Designing a minibinder against an Activator of Hsp90 ATPase homolog 1-like protein

A protein surface that mixes carboxylates with aromatic and aliphatic side chains poses a double problem: a binder has to cover the nonpolar groups while compensating the charged ones for any water it displaces. The site considered here, on the Activator of Hsp90 ATPase homolog 1-like protein from Bacteroidota, was such a surface.

The target sequence, which may be one domain of the protein: MTKKNLSLSISVNASANEAIKKISQVSKWWAKKVKGKSVKLNDKFTVVFGETFVDFQITEFVPNKKVVWLVTDCNLHWINNKKEWNNTEVVFEISSVKGKTKIDFTHIGLTPAAECYEDCKIGWTEHITDSLVKFIEKGKGKPQ

The starting design, a minibinder of 75 residues: SNEVFDFLMRGVERVEERARREGADDEEFMEELEALERALERAVRADDDYLFRIARRYLKRLARRLARRIAAAQQ

Co-folded model of the target and the binder:
């Protein structure tokens, strides 16, 4: 069977412009420790969770519609395949629904075949569907 | 730490028992609980605080989801 990339969809009471600006504020909803810049095309940033780190570069940015983070290096400390996220992509796609904004999250290359899948699915689900929503709608996320 | 693992695993067991008791133990929900148990086992083996914190958040979300389902069924 074809293995599907991890995807999540949320709907928020905010404009597309505010949603994409809040996504860029990575330290407010995902990782307390962020190095670098995560705002515009070609920005490079690193998220750190203890001994785990992930290096990103923004490779696609369409105002109010799309941002893509390419994983350029990583150390997933707790698994054997510590570089498993390398060359995978985190994609946010923004669309407008009457009165609300839909955010479609996809981690391209993160499939059920991955060693980290169960843990990474848990982490993404908690941060995207709870933390990010709260940050966008109420200004207070729950970064780790 | 084994203390954090034991505490969170007891929480998983309580959610599982309640789900079975209330008839809210569908296959998808029970698979999520099993995935959480495996995540806790990896967290304790790796001694990784981040994994414990994420697992705890997931447990709380599953517990809240179960509680809402039970409340809805009682209306």
């Amino acid at each position: 069977m074809t293995k599907k990339n991890l995807s999540l969809s949320i709907s928020v009471n905010a404009s597309a412009n505010e949603a994409i600006k809040k996504i860029s504020q990575v330290s407010k909803w995902w990782a307390k420790k962020v190095k670098g810049k995560s705002v515009k095309l070609n920005d490079k940033f690193t998220v750190v969770f203890g001994e785990t780190f992930v290096d990103f570069q923004i490779t696609e940015f369409v105002p109010n519609k799309k941002v893509v983070w390419l994983v350029t290096d990583c150390n997933l400390h707790w698994i054997n395949n510590k570089k498993e996220w390398n060359n995978t992509e985190v994609v946010f796609e923004i669309s407008s629904v009457k009165g609300k904004t839909k955010i479609d999250f996809t981690h391209i290359g993160l499939t059920p075949a991955a060693e980290c899948y169960e843990d990474c699915k848990i982490g993404w689900t908690e941060h995207i569907t709870d933390s990010l929503v709260k940050f966008i709608e109420k200004g207070k996320g729950k970064p780790q | 730490s084994n203390e954090v693992f034991d505490f969170l695993m007891r929480g998983v067991e309580r959610v599982e028992e309640r789900a079975r008791r209330e008839g809210a133990d569908d296959e998808e929900f029970m698979e999520e609980l099993e995935a959480l148990e495996r995540a806790l086992e990896r967290a304790v083996r790796a001694d990784d605080d981040y994994l414990f914190r994420i697992a705890r958040r997931y447990l709380k979300r599953l517990a809240r989801r179960l509680a809402r389902r039970i409340a809805a069924a009682q209306q």

All structures and effects on binding described here were predicted by computation, and none was measured in a laboratory.

The binder's second helix initially lay against Trp78, Glu118 and Asp119 of the target. Its third helix met the target's helical stretch from Asp119 to His127, along with Phe49, Trp78, Lys142 and Gln144. In each round, a script edited the best binder so far, called the parent.

1. The first round made R38Y/R57P. Binder Arg38 had formed a salt bridge with target Glu118, while Arg57 had rested against target Glu126 and Lys142 and hydrogen-bonded to His127 and the Lys142 backbone. Computed binding went down, and the parent was kept. Tyr38 found no lasting partner, and Pro57 retained only contact with Glu126. Lost polar interactions probably contributed, as might proline's tendency to disrupt a helix.

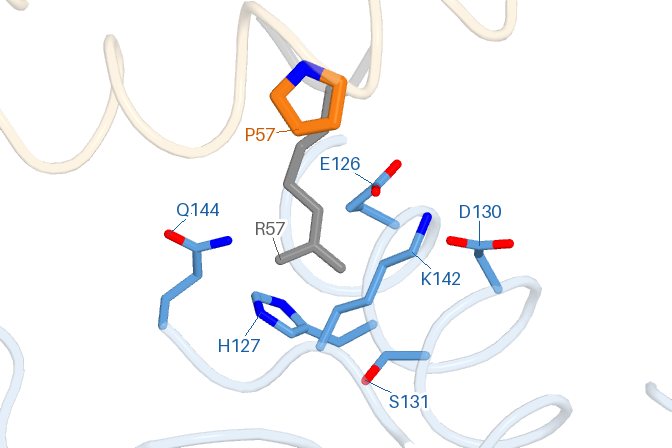
R57P is shown with the old side chain in gray, the new one in orange, and target residues including Glu126, His127 and Lys142 in blue. Here and below, any dashes link polar atoms that lie close in one sampled model; some don't hold up in repeat predictions, and the text doesn't count them.

2. R38V/R57K replaced the same arginines, the first paired with target Glu118 and the second reaching target Glu126, His127 and Lys142. The variant was expected to be a much weaker binder and was dropped. It could not be placed on the target with confidence, so no new contacts could be read. Keeping a positive charge at position 57 was evidently insufficient in this combination.

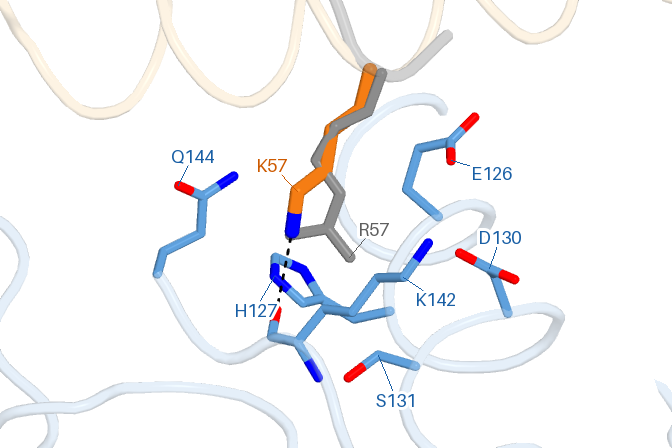
R57K is shown near target Glu126, His127, Asp130 and Lys142.

3. R53N changed a third-helix arginine that had touched and hydrogen-bonded to target Gln144. The edit was predicted to be beneficial, and the variant became the parent. Asn53 preserved both interactions, while binder Ile54 lost contact with target His127 and Gln144. The contacts did not explain the gain, although a shorter side chain may give up less freedom to make a similar hydrogen bond.

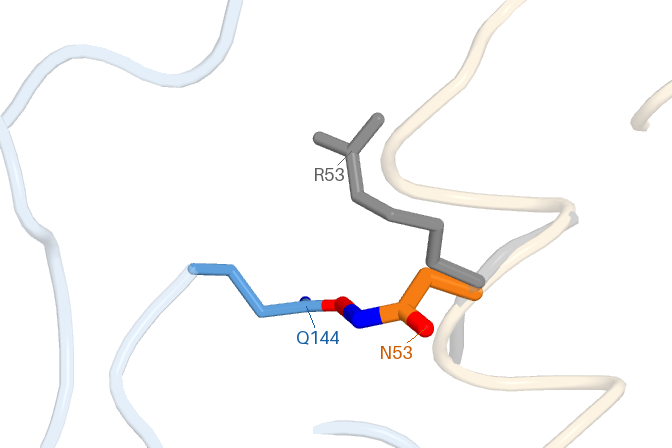
R53N is shown beside target Gln144.

4. D26M altered a binder loop residue that had no consistent contact with the target. It was predicted to be neutral and was not retained. Met26 also stayed out of the interface, which probably explained the indifference, despite some reshuffled contacts around binder Arg42, Tyr50, Asn53 and Ile54.

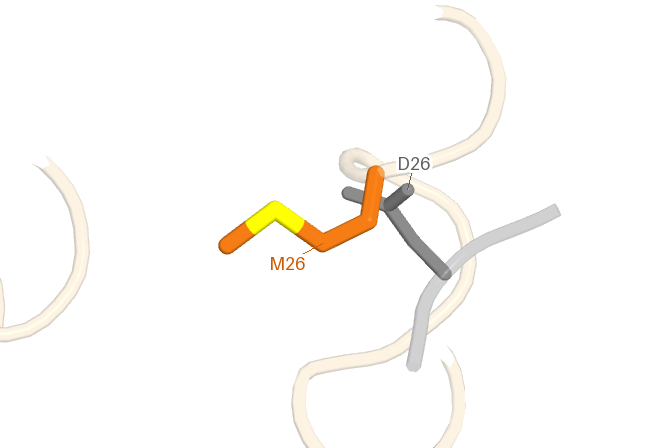
D26M is shown with no target residue close enough to draw.

5. In the second helix, A35H/R38H changed an alanine that had grazed target Glu118 and the arginine that had formed a salt bridge to it. The result was inferior by the score, so the parent stood. His35 settled against Glu118, but His38 made no stable contact, and binder Arg42 lost its own bridge to that glutamate. Histidine, shorter and mostly uncharged at neutral pH, was probably a poor substitute for arginine here.

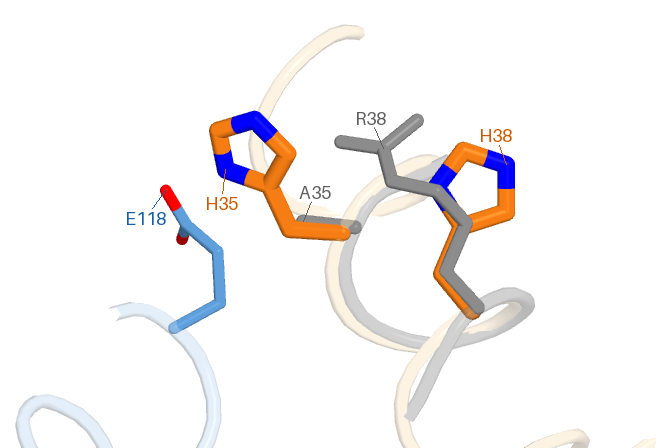
A35H/R38H is shown with target Glu118.

6. N2L/N53R combined an edit in the first helix, where Asn2 had no regular target partner, with reversal of the asparagine that bonded to target Gln144. The pair was predicted to be harmful and was discarded. Leu2 remained unengaged, and Arg53 made the same kinds of contact as Asn53. The result agreed with the preference for asparagine in round 3, although an effect of Leu2 could not be excluded.

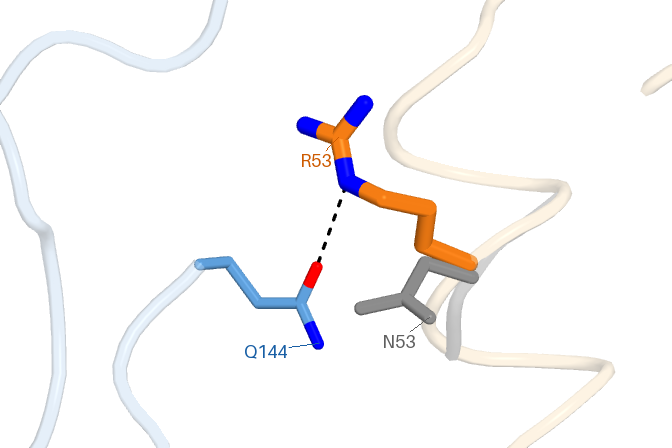
N53R is shown next to target Gln144.

7. Next came A46L/R57K. Binder Ala46 had sat against target Trp78, and Arg57 had touched target Glu126, Lys142 and Gln144, with hydrogen bonds to His127 and the Lys142 backbone. Computed binding fell sharply, leaving the parent in place. Leu46 still met Trp78, while Lys57 kept the Glu126 contact and backbone bond but lost the rest. Lysine may have been unable to replace arginine's broad, multiply bonding guanidinium group, or leucine may have crowded the tryptophan.

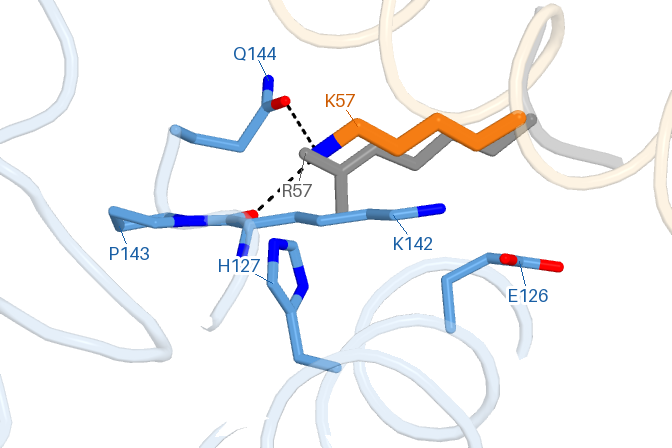
R57K is shown among target Glu126, His127, Lys142 and Gln144.

8. R42Y/L51H replaced an arginine that had bridged target Glu118 and Asp119, and a leucine that had lain against target Trp78 and Asp119. This combination was predicted to be strongly deleterious and was rejected. Tyr42 touched Trp78 and Asp119 and hydrogen-bonded to the backbone of target Glu115, while His51 touched only Trp78. The new contacts apparently could not repay the loss of the salt bridges together with a more polar residue at position 51.

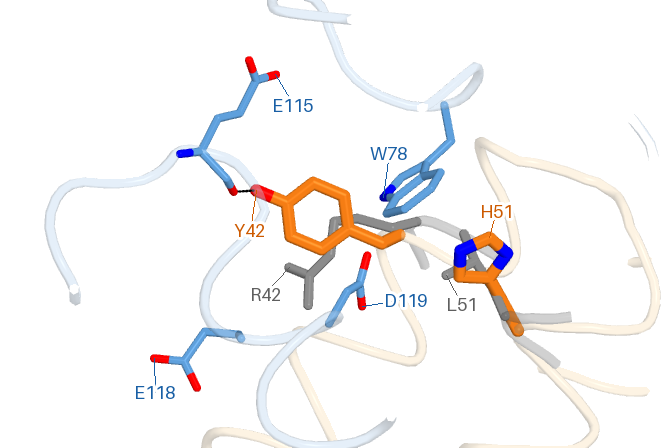
R42Y/L51H is shown with target Trp78, Glu115, Glu118 and Asp119.

9. S1M changed the binder's first residue, which had no persistent contact with the target. Computed binding stayed about level, and the parent was retained. Met1 found no partner either, suggesting that a hydrophobic side chain offered little where it had no target surface to cover.

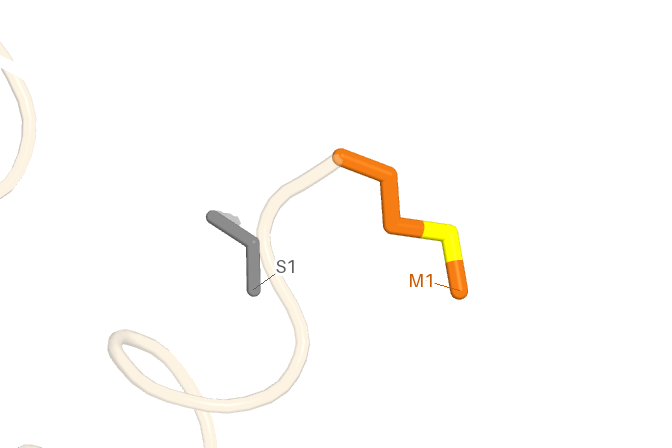
S1M is shown with the old binder laid onto the new pose and no target residue near enough to draw.

10. D48T/L51V edited a loop aspartate that had brushed target His77, along with the leucine touching target Trp78 and Asp119. The variant was expected to be a weaker binder and was set aside. Thr48, Val51 and binder Tyr50 all contacted Trp78, but position 51 no longer reached Asp119. Valine's shorter reach and lower helix propensity were plausible costs, though the loop edit could also have mattered.

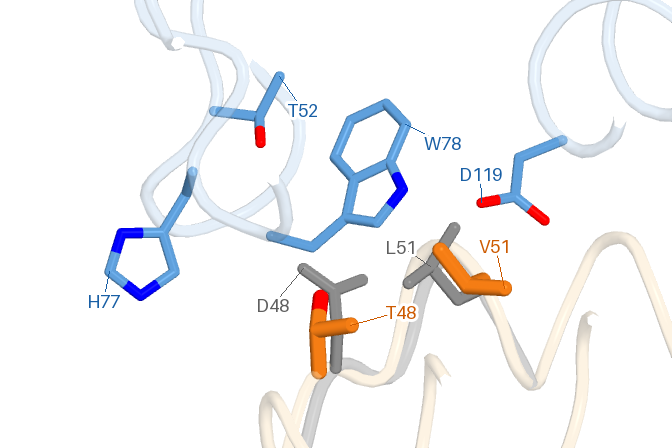
D48T/L51V is shown near target His77, Trp78 and Asp119.

11. With R42H/A46E, the edits fell on the arginine paired with target Glu118 and Asp119 and the alanine beside target Trp78. Computed binding dropped, and neither edit was kept. His42 touched and hydrogen-bonded to Asp119 but formed no salt bridge, and Glu46 lay against Trp78. Removing a positive charge and adding a negative one near an acidic patch probably outweighed a new bridge between binder Arg61 and target Asp130.

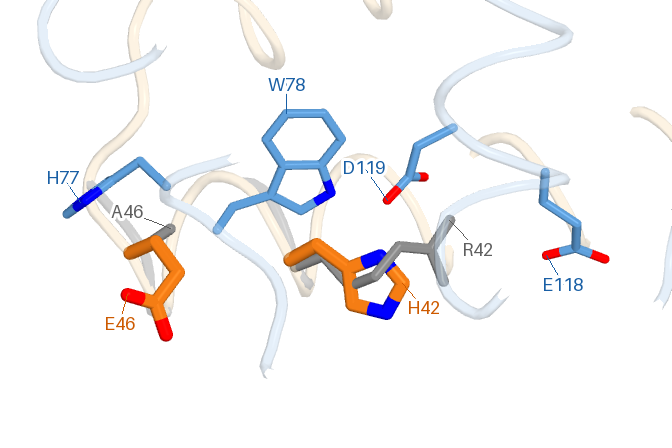
R42H/A46E is shown with target His77, Trp78, Glu118 and Asp119.

12. E34R/E37R reversed the charges of two second-helix glutamates, neither of which had a steady partner on the target. The variant was superior by the score and became the parent. Neither arginine made a lasting target contact, so direct interactions did not explain the result. A more positive helix might have suited the acidic site at longer range, or the edits might have affected the binder's own fold.

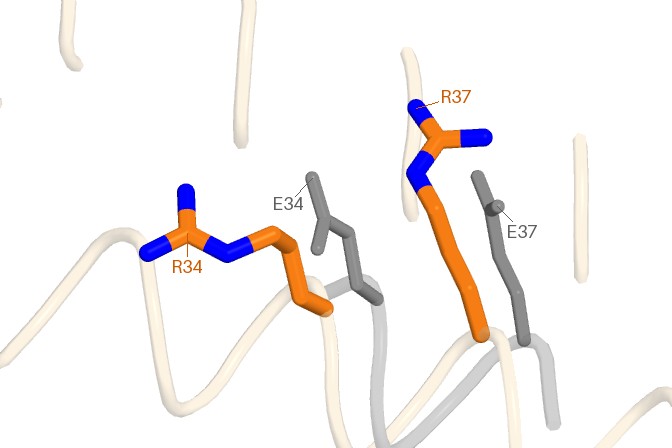
E34R/E37R is shown with no target residue within drawing distance.

13. R38H/N53L changed the arginine bridging to target Glu118 and an asparagine that by now only skimmed target Gln144. Together they were predicted to be deleterious, and the parent stayed. His38 made a hydrogen bond to Glu118 in place of the salt bridge, Leu53 remained marginal, and binder Leu51 lost contact with target Asp119. The missing charge pair was a likely cause, in line with round 5, but it was not tested alone.

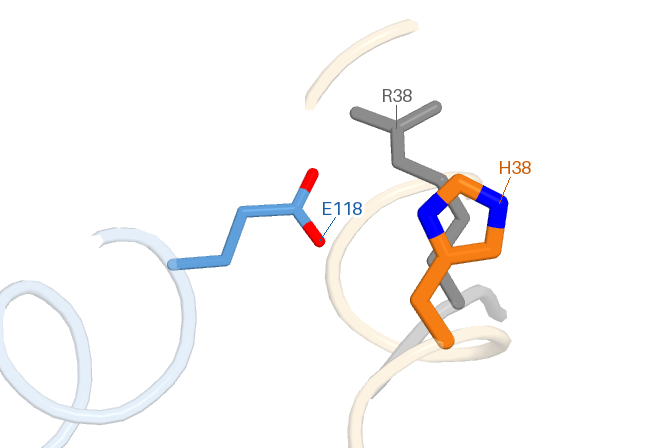
R38H is shown beside target Glu118.

14. A39E/L51D placed carboxylates where binder Ala39 had lightly touched target Asp119 and Ile122, and where Leu51 had met target Trp78 and Asp119. The design was expected to be a far weaker binder and went no further. No reliable pose emerged. Judging from the parent's geometry, either new charge could have repelled Asp119 while also being costly to bury beside a nonpolar side chain.

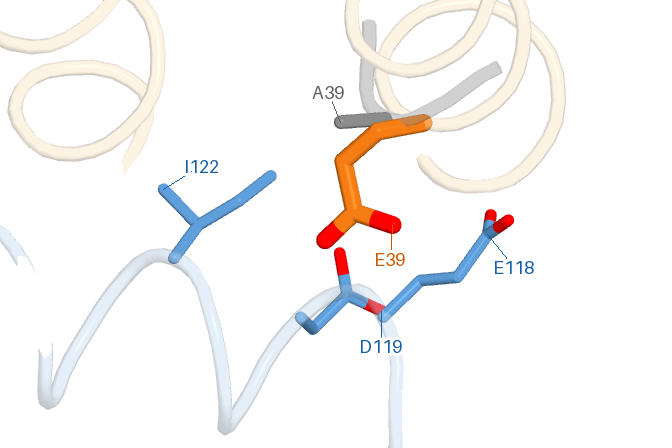
A39E is shown near target Glu118, Asp119 and Ile122, with the variant laid onto the earlier design's pose.

15. R38N/R42Y exchanged both arginines that had formed salt bridges with target Glu118, the second also pairing with target Asp119. Computed binding went down steeply, and the parent was kept. The binder's position was too uncertain to assign contacts. Neutral replacements presumably left these target carboxylates without their charged partners, a loss that binder Arg34 and Arg37 did not appear to cover.

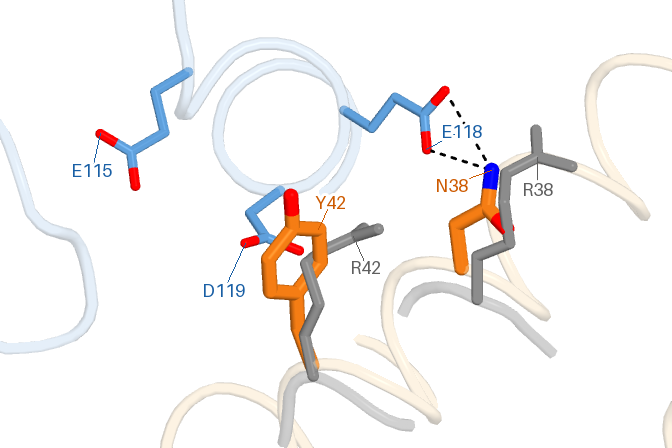
R38N/R42Y is shown with target Glu115, Glu118 and Asp119.

16. R57Q/R61P altered the third helix. Binder Arg57 had engaged target Glu126, His127, Lys142 and Gln144, and Arg61 had formed a salt bridge with Glu126. The pair was predicted to be very harmful and was dropped. Gln57 hydrogen-bonded to Glu126 and Gln144, whereas Pro61 scarcely reached Glu126. The likely costs were the loss of positive charge around that glutamate and a proline within the helix.

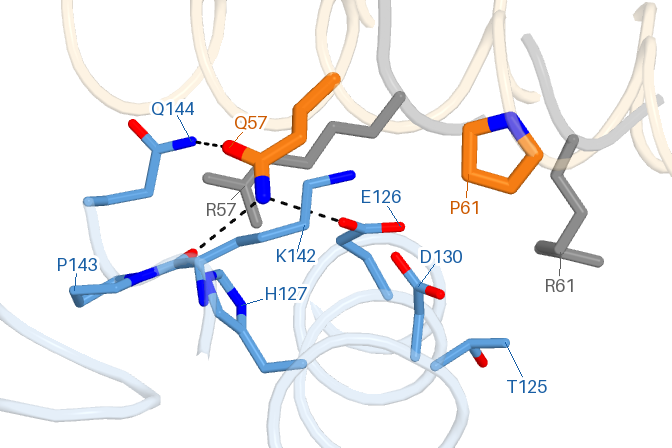
R57Q/R61P is shown among target Thr125, Glu126, His127, Lys142 and Gln144.

17. A39H/Y58H put histidines in place of an alanine at the fringe of target Asp119 and Ile122 and a tyrosine resting on that same isoleucine. The edits were predicted to be helpful, and both passed into the new parent. His39 lay against Asp119 and Ile122 and hydrogen-bonded to Asp119. His58 kept the Ile122 contact while touching and hydrogen-bonding to target Glu126. Each ring seemed suited to covering nonpolar surface while bonding to a neighboring carboxylate, though neither could be credited alone.

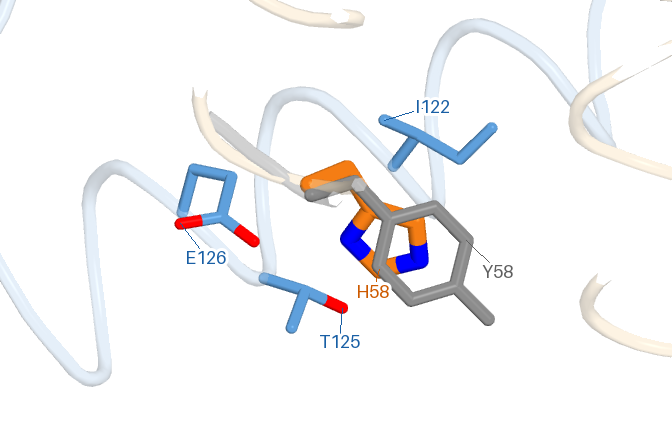
Y58H is shown with target Ile122, Thr125 and Glu126.

18. L51V/R57D changed a leucine that now touched only target Trp78 and an arginine that contacted target Glu126 and Lys142, bonding to the latter's backbone. The variant was inferior by the score and was not adopted. Val51 had no stable target contact. Asp57 gained a salt bridge with Lys142 but sat close to target Glu126 and Asp130, so charge repulsion and the lost tryptophan contact probably outweighed that bridge.

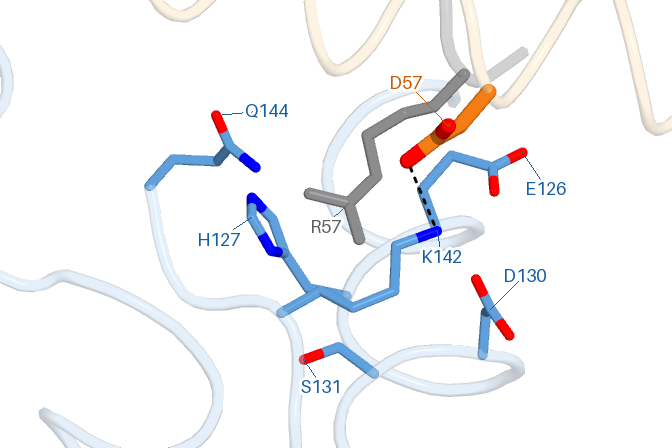
R57D is shown near target Glu126, His127, Asp130 and Lys142.

19. L51M replaced the leucine lying against target Trp78. It was predicted to be harmless but brought no clear gain, so the parent remained. Met51 preserved the tryptophan contact, while elsewhere binder Tyr50 gained a hydrogen bond to target His127 and binder Ile54 lost contact with target Ile122, among other shifts. A nonpolar side chain of similar size apparently served about equally well.

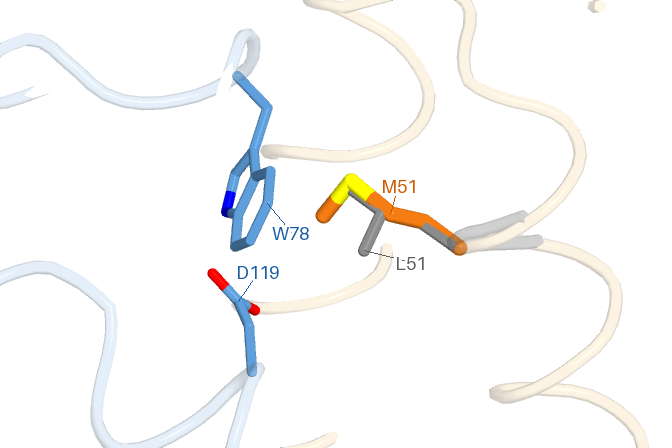
L51M is shown beside target Trp78 and Asp119.

The best design overall came from round 17. It carried E34R/E37R/A39H/R53N/Y58H, had a confidently predicted interface, and was expected to be a much stronger binder than the starting design.

Its sequence: SNEVFDFLMRGVERVEERARREGADDEEFMEELRALRRHLERAVRADDDYLFNIARRHLKRLARRLARRIAAAQQ

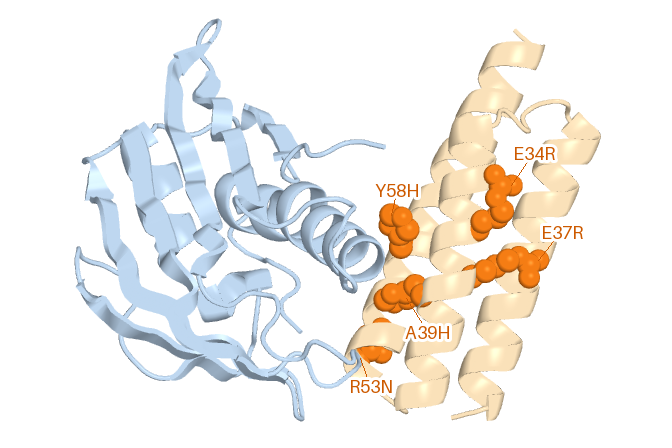
The whole final complex is shown with the target in pale blue, the binder in pale orange, and the side chains that differ from the start as orange spheres.

The predictions favored a binder that met this target's carboxylates with arginines. Binder Arg38 and Arg42 served the target's Glu118 and Asp119 patch, while binder Arg57 and Arg61 attended target Glu126, with Arg57 also bonding to the target's Lys142 backbone. Every variant that replaced one of these fared worse, although each carried a second edit. Histidines at binder positions 39 and 58 were favored as a pair, combining contact with target Ile122 and hydrogen bonds to the flanking acids. Asparagine was preferred to arginine at binder position 53, and arginines were jointly preferred to glutamates at 34 and 37, without a clear explanation from contacts.

For the nonpolar surface, the predictions favored keeping binder Ala46 and either leucine or methionine at position 51 against target Trp78. Binder Tyr50 covered target Phe49 and His127, and binder Ile54 lay along the target helix around Gly123, but neither was edited, so their requirements remained untested. The substitutions to avoid, all judged from paired edits, were acidic residues at binder positions 39, 46, 51 and 57, shorter or polar residues at 51, lysine in place of Arg57, and prolines in the third helix. Methionines placed away from the interface made no appreciable difference to computed binding.